# Variants of a minibinder against an Aurantimonadaceae endonuclease/exonuclease/phosphatase domain-containing protein

The target is an endonuclease/exonuclease/phosphatase domain-containing protein from Aurantimonadaceae.

Target sequence: MLRIVYANLGYSRDIDGSLGHHVRRVHHHVFTTKRVQLRSLQHVRDRLRDLQPDLSCFVEIDRGSLTNGFFDQSRALVEAHHTTVRIDNKYSAERQFRRLSVSRGKSNAFLASRPVTYVARYLSAGKKRLVYDLEMAGIRVLVAHLSLRYRIRCVQLAELARWVEERDGPTVVMGDFNVFRGSGELAPLLAGGRMVHANADSGPTFRFGPYQATLDTCLISRDLTDHCTVHILDQPYSDHQMIQLDIKGFEQREAPPLATPLLVSAEAEPA

Starting binder sequence: GMRDKIKKIYDKIKKIYEKEKKKLKFDEDDTDEVDEYIDAFEDAYKPGASPKLLLIALIFFFGNFLAVLFVYNL

All structures and effects described here are computed predictions, and none was measured.

## D32V

The mutation D32V, in binder helix 2, leaves the modelled interaction about as strong as in the starting design. Asp32 lies against target Tyr91 and Lys127 and forms a hydrogen bond with the tyrosine. Valine keeps both neighbors but cannot make that bond, while contacts elsewhere are both gained and lost. The hydrogen bond appears dispensable, and the starting design remains the current lead.

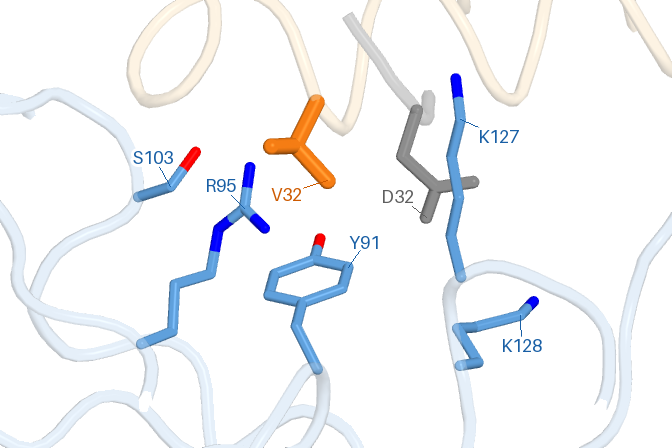
D32V near target Tyr91 and Lys127, with the old side chain in gray, the new one in orange and target residues in blue. Here and below, any dashes link polar atoms that lie close in one sampled model; the text follows the consensus of the predictions, so the two can differ.

## V68L

V68L, in helix 3, makes no appreciable difference to predicted binding. Binder Val68 only grazes target Val102, whereas the longer leucine rests against it, and binder Leu74 also meets target Leu66. This added nonpolar contact brings no evident benefit, and the mutation is not kept.

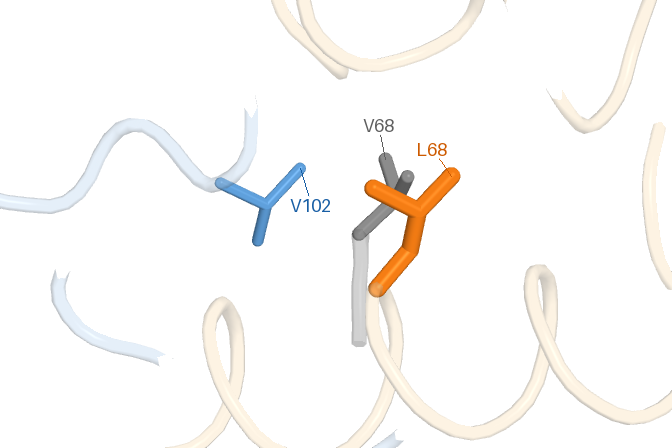
V68L beside target Val102.

## Y72N

Y72N, near the end of helix 3, is predicted to impair binding. Binder Tyr72 has only marginal contact with target Arg98, yet the asparagine variant cannot be placed reliably on the target. So slight a contact does not explain the loss, although the aromatic ring might help support the binder's own structure. Tyr72 stays.

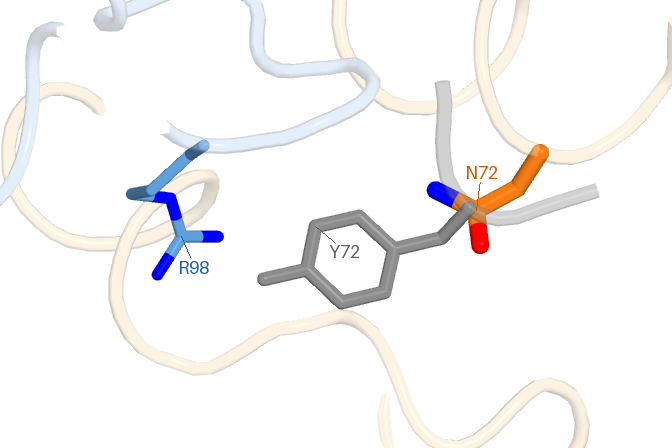
Y72N beside target Arg98.

## D27Y and D30Y

With D27Y and D30Y together, the modelled interaction gets weaker. In the current lead, Asp27 in a loop and Asp30 in helix 2 both form salt bridges with target Arg98. Asp30 also hydrogen-bonds to target Ser101 and touches Val102.

The variant has no dependable position on the target. Replacing small acids with bulky, neutral rings plausibly spoils the charge match around the arginine, but neither mutation can be blamed individually. Both are dropped.

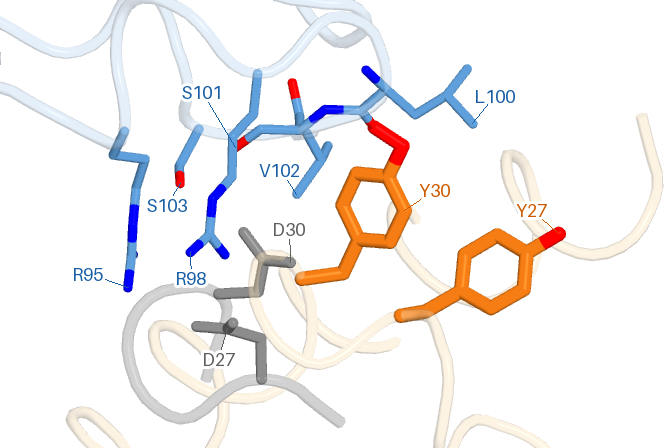
D27Y and D30Y near target Arg95, Arg98, Ser101 and Val102.

## E28Y and D30F

The helix 2 pair E28Y and D30F is computed to be unfavorable. Binder Glu28 lies against target Lys127 and shares a backbone hydrogen bond with it, while Asp30 engages target Arg98 and Ser101. A phenylalanine side chain can supply neither a salt bridge nor the hydrogen bond to serine, and the variant's placement is too uncertain to assign new contacts.

Both double variants remove Asp30, which hints that it matters, although each also removes another acid. The starting design is still the current lead.

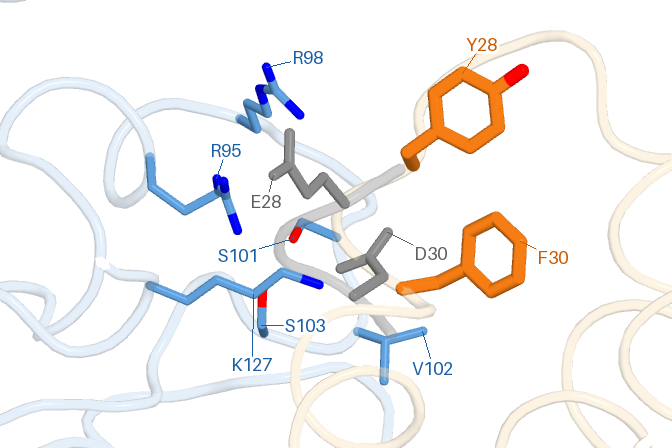
E28Y and D30F near target Arg98, Ser101 and Lys127.

## D35L and K52E

Combining D35L in helix 2 with K52E in helix 3 is predicted to improve binding. Leu35 gives up the salt bridge that Asp35 makes with target Lys127 and finds no consistent partner in this variant. Position 52 moves the other way: lysine has no persistent target contact, but glutamate lies against target Tyr211.

Elsewhere, binder Leu55 replaces Phe60 against target Phe208, binder Leu74 reaches target Leu66, and binder Asp32 loses its hydrogen bond to target Tyr91. The gain may reflect a better seating of helix 3, but it cannot be assigned to either mutation alone. This variant becomes the current lead.

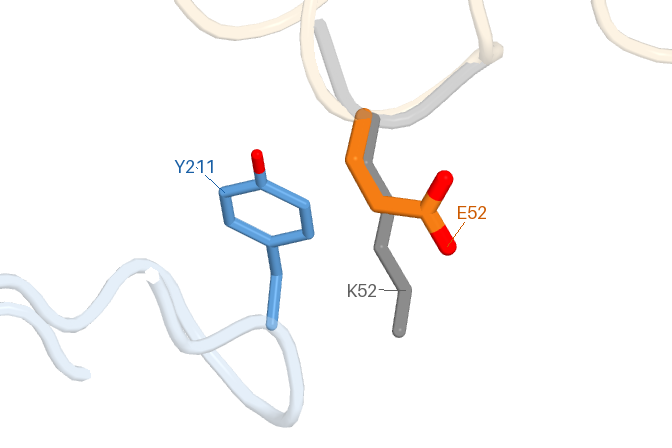
K52E beside target Tyr211, with the old binder laid onto the new pose.

## P47R

The modelled interaction gets stronger with P47R in helix 2. Binder Pro47 scarcely reaches target Arg181, whereas Arg47 lies against it, despite bringing two positive charges close together. Arginines can stack through their flat guanidinium groups, so the added contact may outweigh the repulsion. Removing a proline could also benefit the helix. P47R is carried forward.

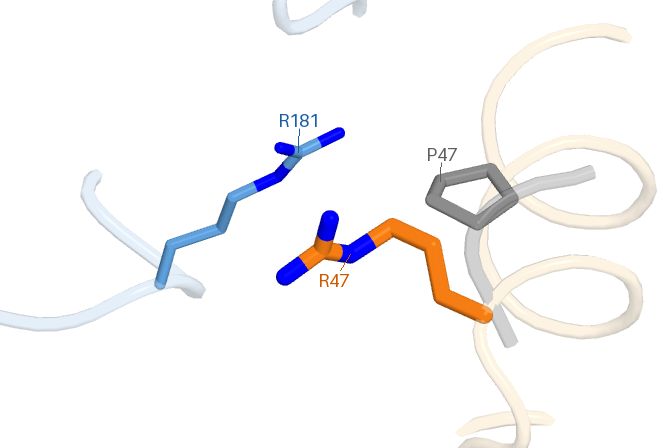
P47R beside target Arg181.

## R47Q

At the same position, R47Q is predicted to impair binding. Glutamine still touches target Arg181 and removes the like-charge pairing. However, binder Glu36 loses its salt bridge with target Lys128, even as binder Asp27 recovers one with target Arg98.

Since glutamine also suits a helix, arginine seems to offer something beyond the absence of proline, perhaps its longer reach or an indirect effect on how helix 2 sits. The current lead keeps Arg47.

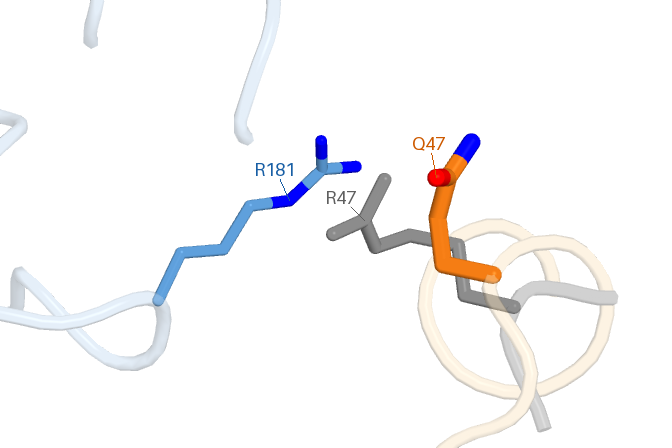
R47Q beside target Arg181.

## E36W and F60T

E36W in helix 2, together with F60T in helix 3, is computed to be strongly unfavorable. Binder Glu36 forms a salt bridge with target Lys128, hydrogen-bonds to Ser147 and the backbone of Leu148, and touches Arg149. Binder Phe60 rests against target His22 and His29.

No reliable arrangement of the complex emerges for the variant. Tryptophan is probably too large for the polar site and lacks the charge, while threonine offers the histidines much less surface than phenylalanine. This variant cannot separate the two effects, and neither mutation is retained.

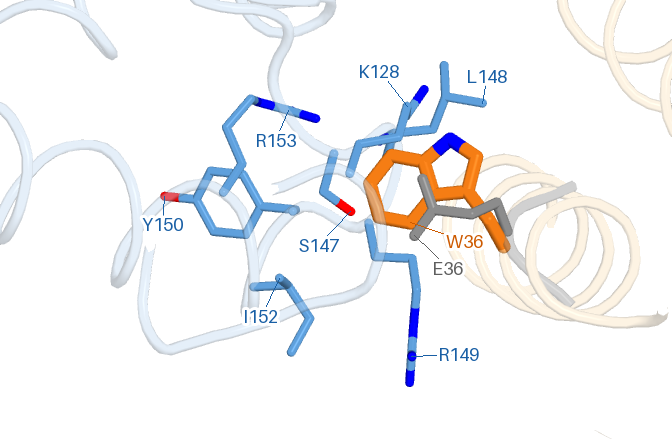
E36W near target Lys128, Ser147, Leu148 and Arg149, with the variant laid onto the earlier design's pose.

## I56Y

I56Y, in helix 3, makes the modelled interaction much stronger. Binder Ile56 contacts target Phe208 and Tyr211. Tyrosine gives up Tyr211 but spans a cluster of target rings formed by Phe180, Phe206 and Phe208. In addition, binder Glu52 meets target Pro210, and binder Asp27 pairs with target Arg98.

A broad aromatic side chain probably fills this nonpolar surface more completely than the shorter, branched isoleucine. The variant takes over as the current lead.

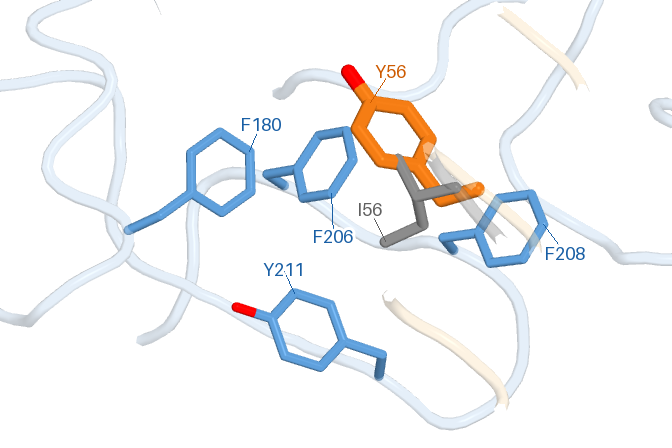
I56Y among target Phe180, Phe206, Phe208 and Tyr211.

## Y56F

Predicted binding is essentially unchanged by Y56F. Binder Phe56 touches the same target phenylalanines as tyrosine does, and binder Asp29 gains contact with target Arg98. Because the mutation removes only a hydroxyl group, the advantage over isoleucine most likely comes from the ring. Tyr56 remains in the current lead.

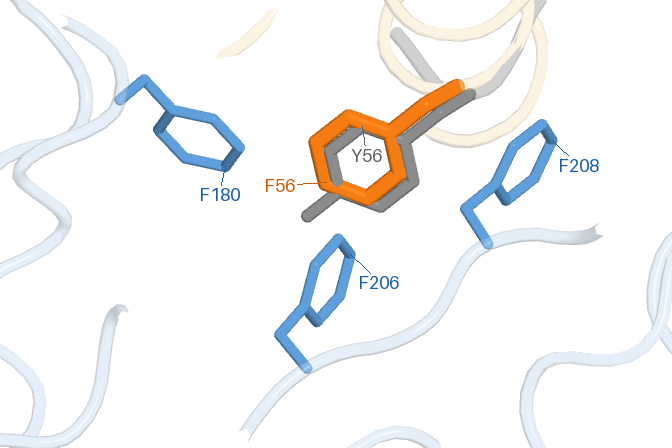
Y56F among target Phe180, Phe206 and Phe208.

## F70I

F70I, toward the end of helix 3, is computed to be roughly neutral. Both side chains lie against target Val30. Around target Arg98, binder Tyr72 gains a contact and binder Asp27 loses its salt bridge. Unlike position 56, this site seems equally well served by an aromatic or an aliphatic residue, perhaps because its partner is a small valine. Phe70 is retained.

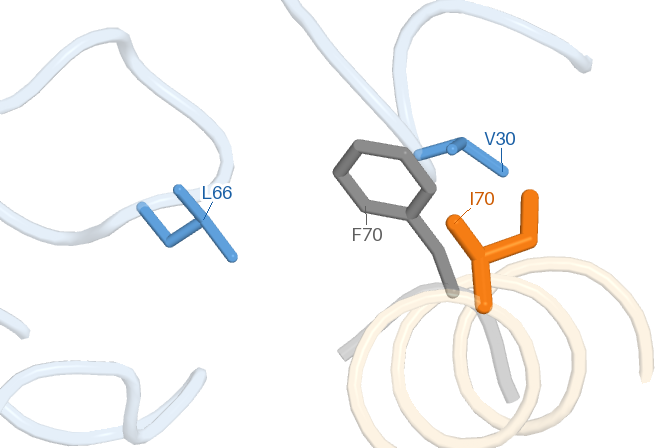
F70I near target Val30 and Leu66.

## A57F

A57F, in helix 3, is computed to be favorable. Binder Ala57 makes no lasting contact with the target, whereas phenylalanine reaches target Phe180. The neighboring binder Tyr56 leaves Phe180 and picks up target His22, while staying against Phe206 and Phe208.

The adjacent binder rings appear to divide the aromatic surface between them and cover more than one can alone. A57F joins the current lead.

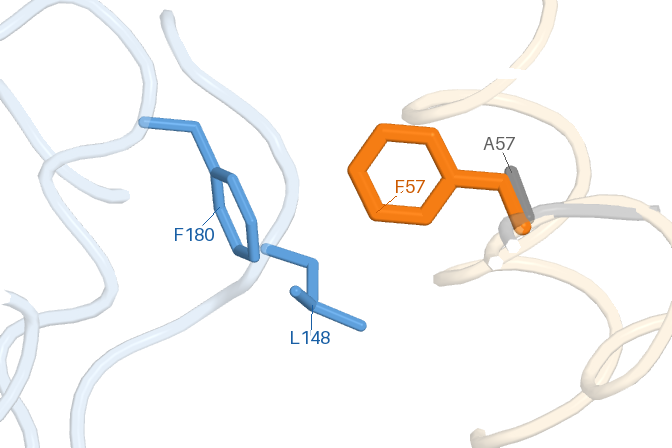
A57F near target Leu148 and Phe180.

## L55F

With L55F in helix 3, the modelled interaction holds at about the same strength. Binder Leu55 already touches target Phe208. Phenylalanine keeps that contact and extends to target Val23, while binder Asp32 gains a salt bridge with target Lys127. The extra contacts do not translate into a gain, suggesting that leucine supplies enough nonpolar surface here. The mutation is not adopted.

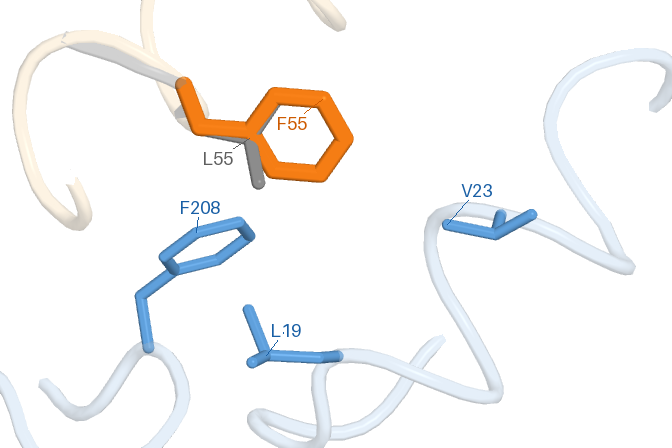
L55F near target Leu19, Val23 and Phe208.

## D43Y

D43Y, in helix 2, has little effect on predicted binding. In the current lead, Asp43 forms a salt bridge with target Arg181. Tyrosine substitutes a hydrogen bond to that arginine and lies against both it and target Tyr150, while binder Arg47 loses its close contact with Arg181. The gains and losses plausibly cancel, and Asp43 stays.

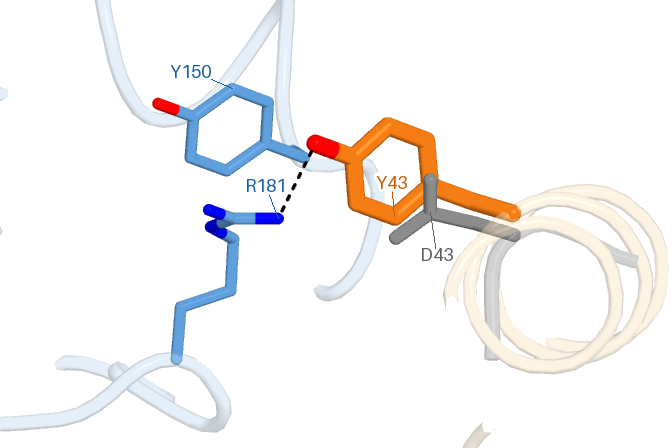
D43Y beside target Tyr150 and Arg181.

## E36I

The modelled interaction gets much weaker with E36I alone. Isoleucine touches target Lys127 and Lys128, but cannot reproduce the glutamate's salt bridge to Lys128 or its hydrogen bonds to Ser147 and the Leu148 backbone. Nearby acids also change partners: binder Glu28 and Asp29 lose contacts with target Lys127 and Arg95, respectively, while binder Asp29, Asp32 and Glu33 make new ones with basic target residues.

This variant isolates position 36 and suggests that its carboxylate anchors helix 2. Losing Glu36 could therefore account for the earlier result with E36W and F60T, although F60T may also have contributed. Glu36 is kept.

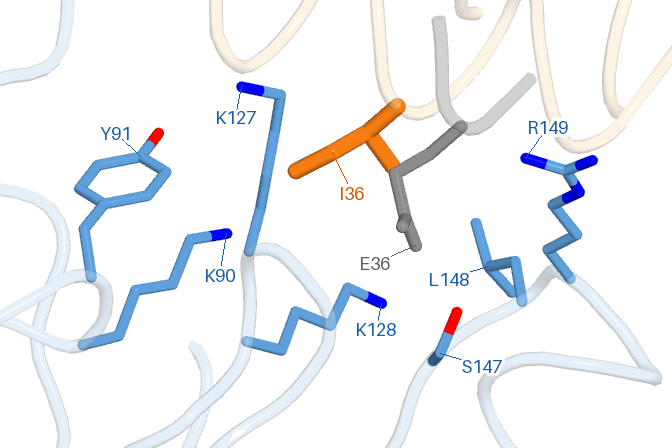
E36I near target Lys127, Lys128, Ser147 and Leu148.

## E52V

E52V, in helix 3, is predicted neither to improve nor to impair binding appreciably. Binder Glu52 touches target Pro210, and valine adds target Phe208 and Tyr211 to that contact. A negative charge therefore seems unnecessary here, or else the added nonpolar contact makes up for its loss. The current lead is unchanged.

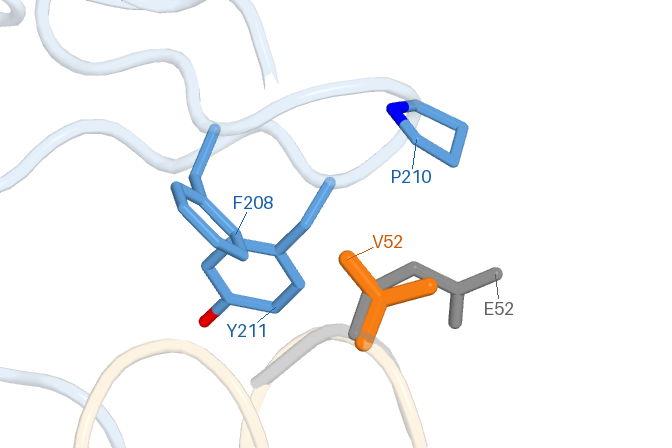
E52V near target Phe208, Pro210 and Tyr211.

## D35L, P47R, K52E, I56Y and A57F together

The best design overall carries D35L, P47R, K52E, I56Y and A57F. Its modelled interaction is much stronger than that of the starting design, and its interface is predicted with confidence.

Final binder sequence: GMRDKIKKIYDKIKKIYEKEKKKLKFDEDDTDEVLEYIDAFEDAYKRGASPELLLYFLIFFFGNFLAVLFVYNL

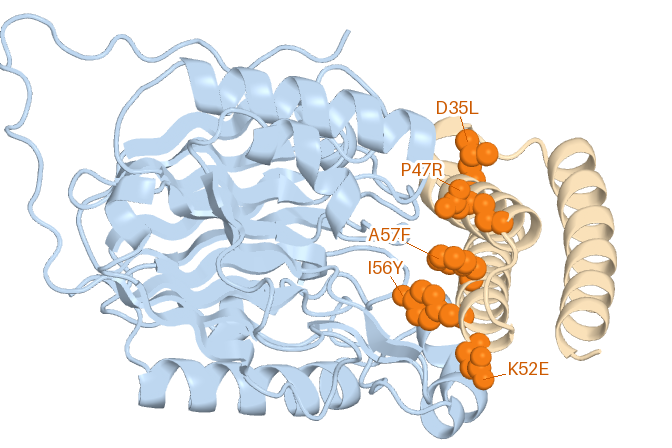
The whole final complex, with the target in pale blue, the binder in pale orange and side chains that differ from the start as orange spheres.

## What the target wants from a binder

The predictions favor an acidic helix 2 facing the target's basic loops. Binder Glu36 is the clearest requirement, linking target Lys128, Ser147 and the Leu148 backbone. Binder Asp27, Glu28 and Asp30 also appear worth preserving near target Arg98, Lys127 and Ser101, although they were changed only in pairs. At binder position 47, arginine is favored over proline or glutamine, even beside target Arg181.

On helix 3, the predictions favor aromatic side chains against target Phe180, Phe206 and Phe208: tyrosine or phenylalanine at binder position 56, and phenylalanine at 57. Binder Leu35 and Glu52 are supported only as a pair, and in the final design they touch target Arg149 and Pro210, respectively. Binder positions 32, 43, 52, 55, 68 and 70 tolerate the single substitutions tried, and added contact there brings no clear predicted gain.

The changes to avoid are a hydrophobic replacement for Glu36, paired aromatic replacements among the acids at positions 27, 28 and 30, and asparagine in place of Tyr72.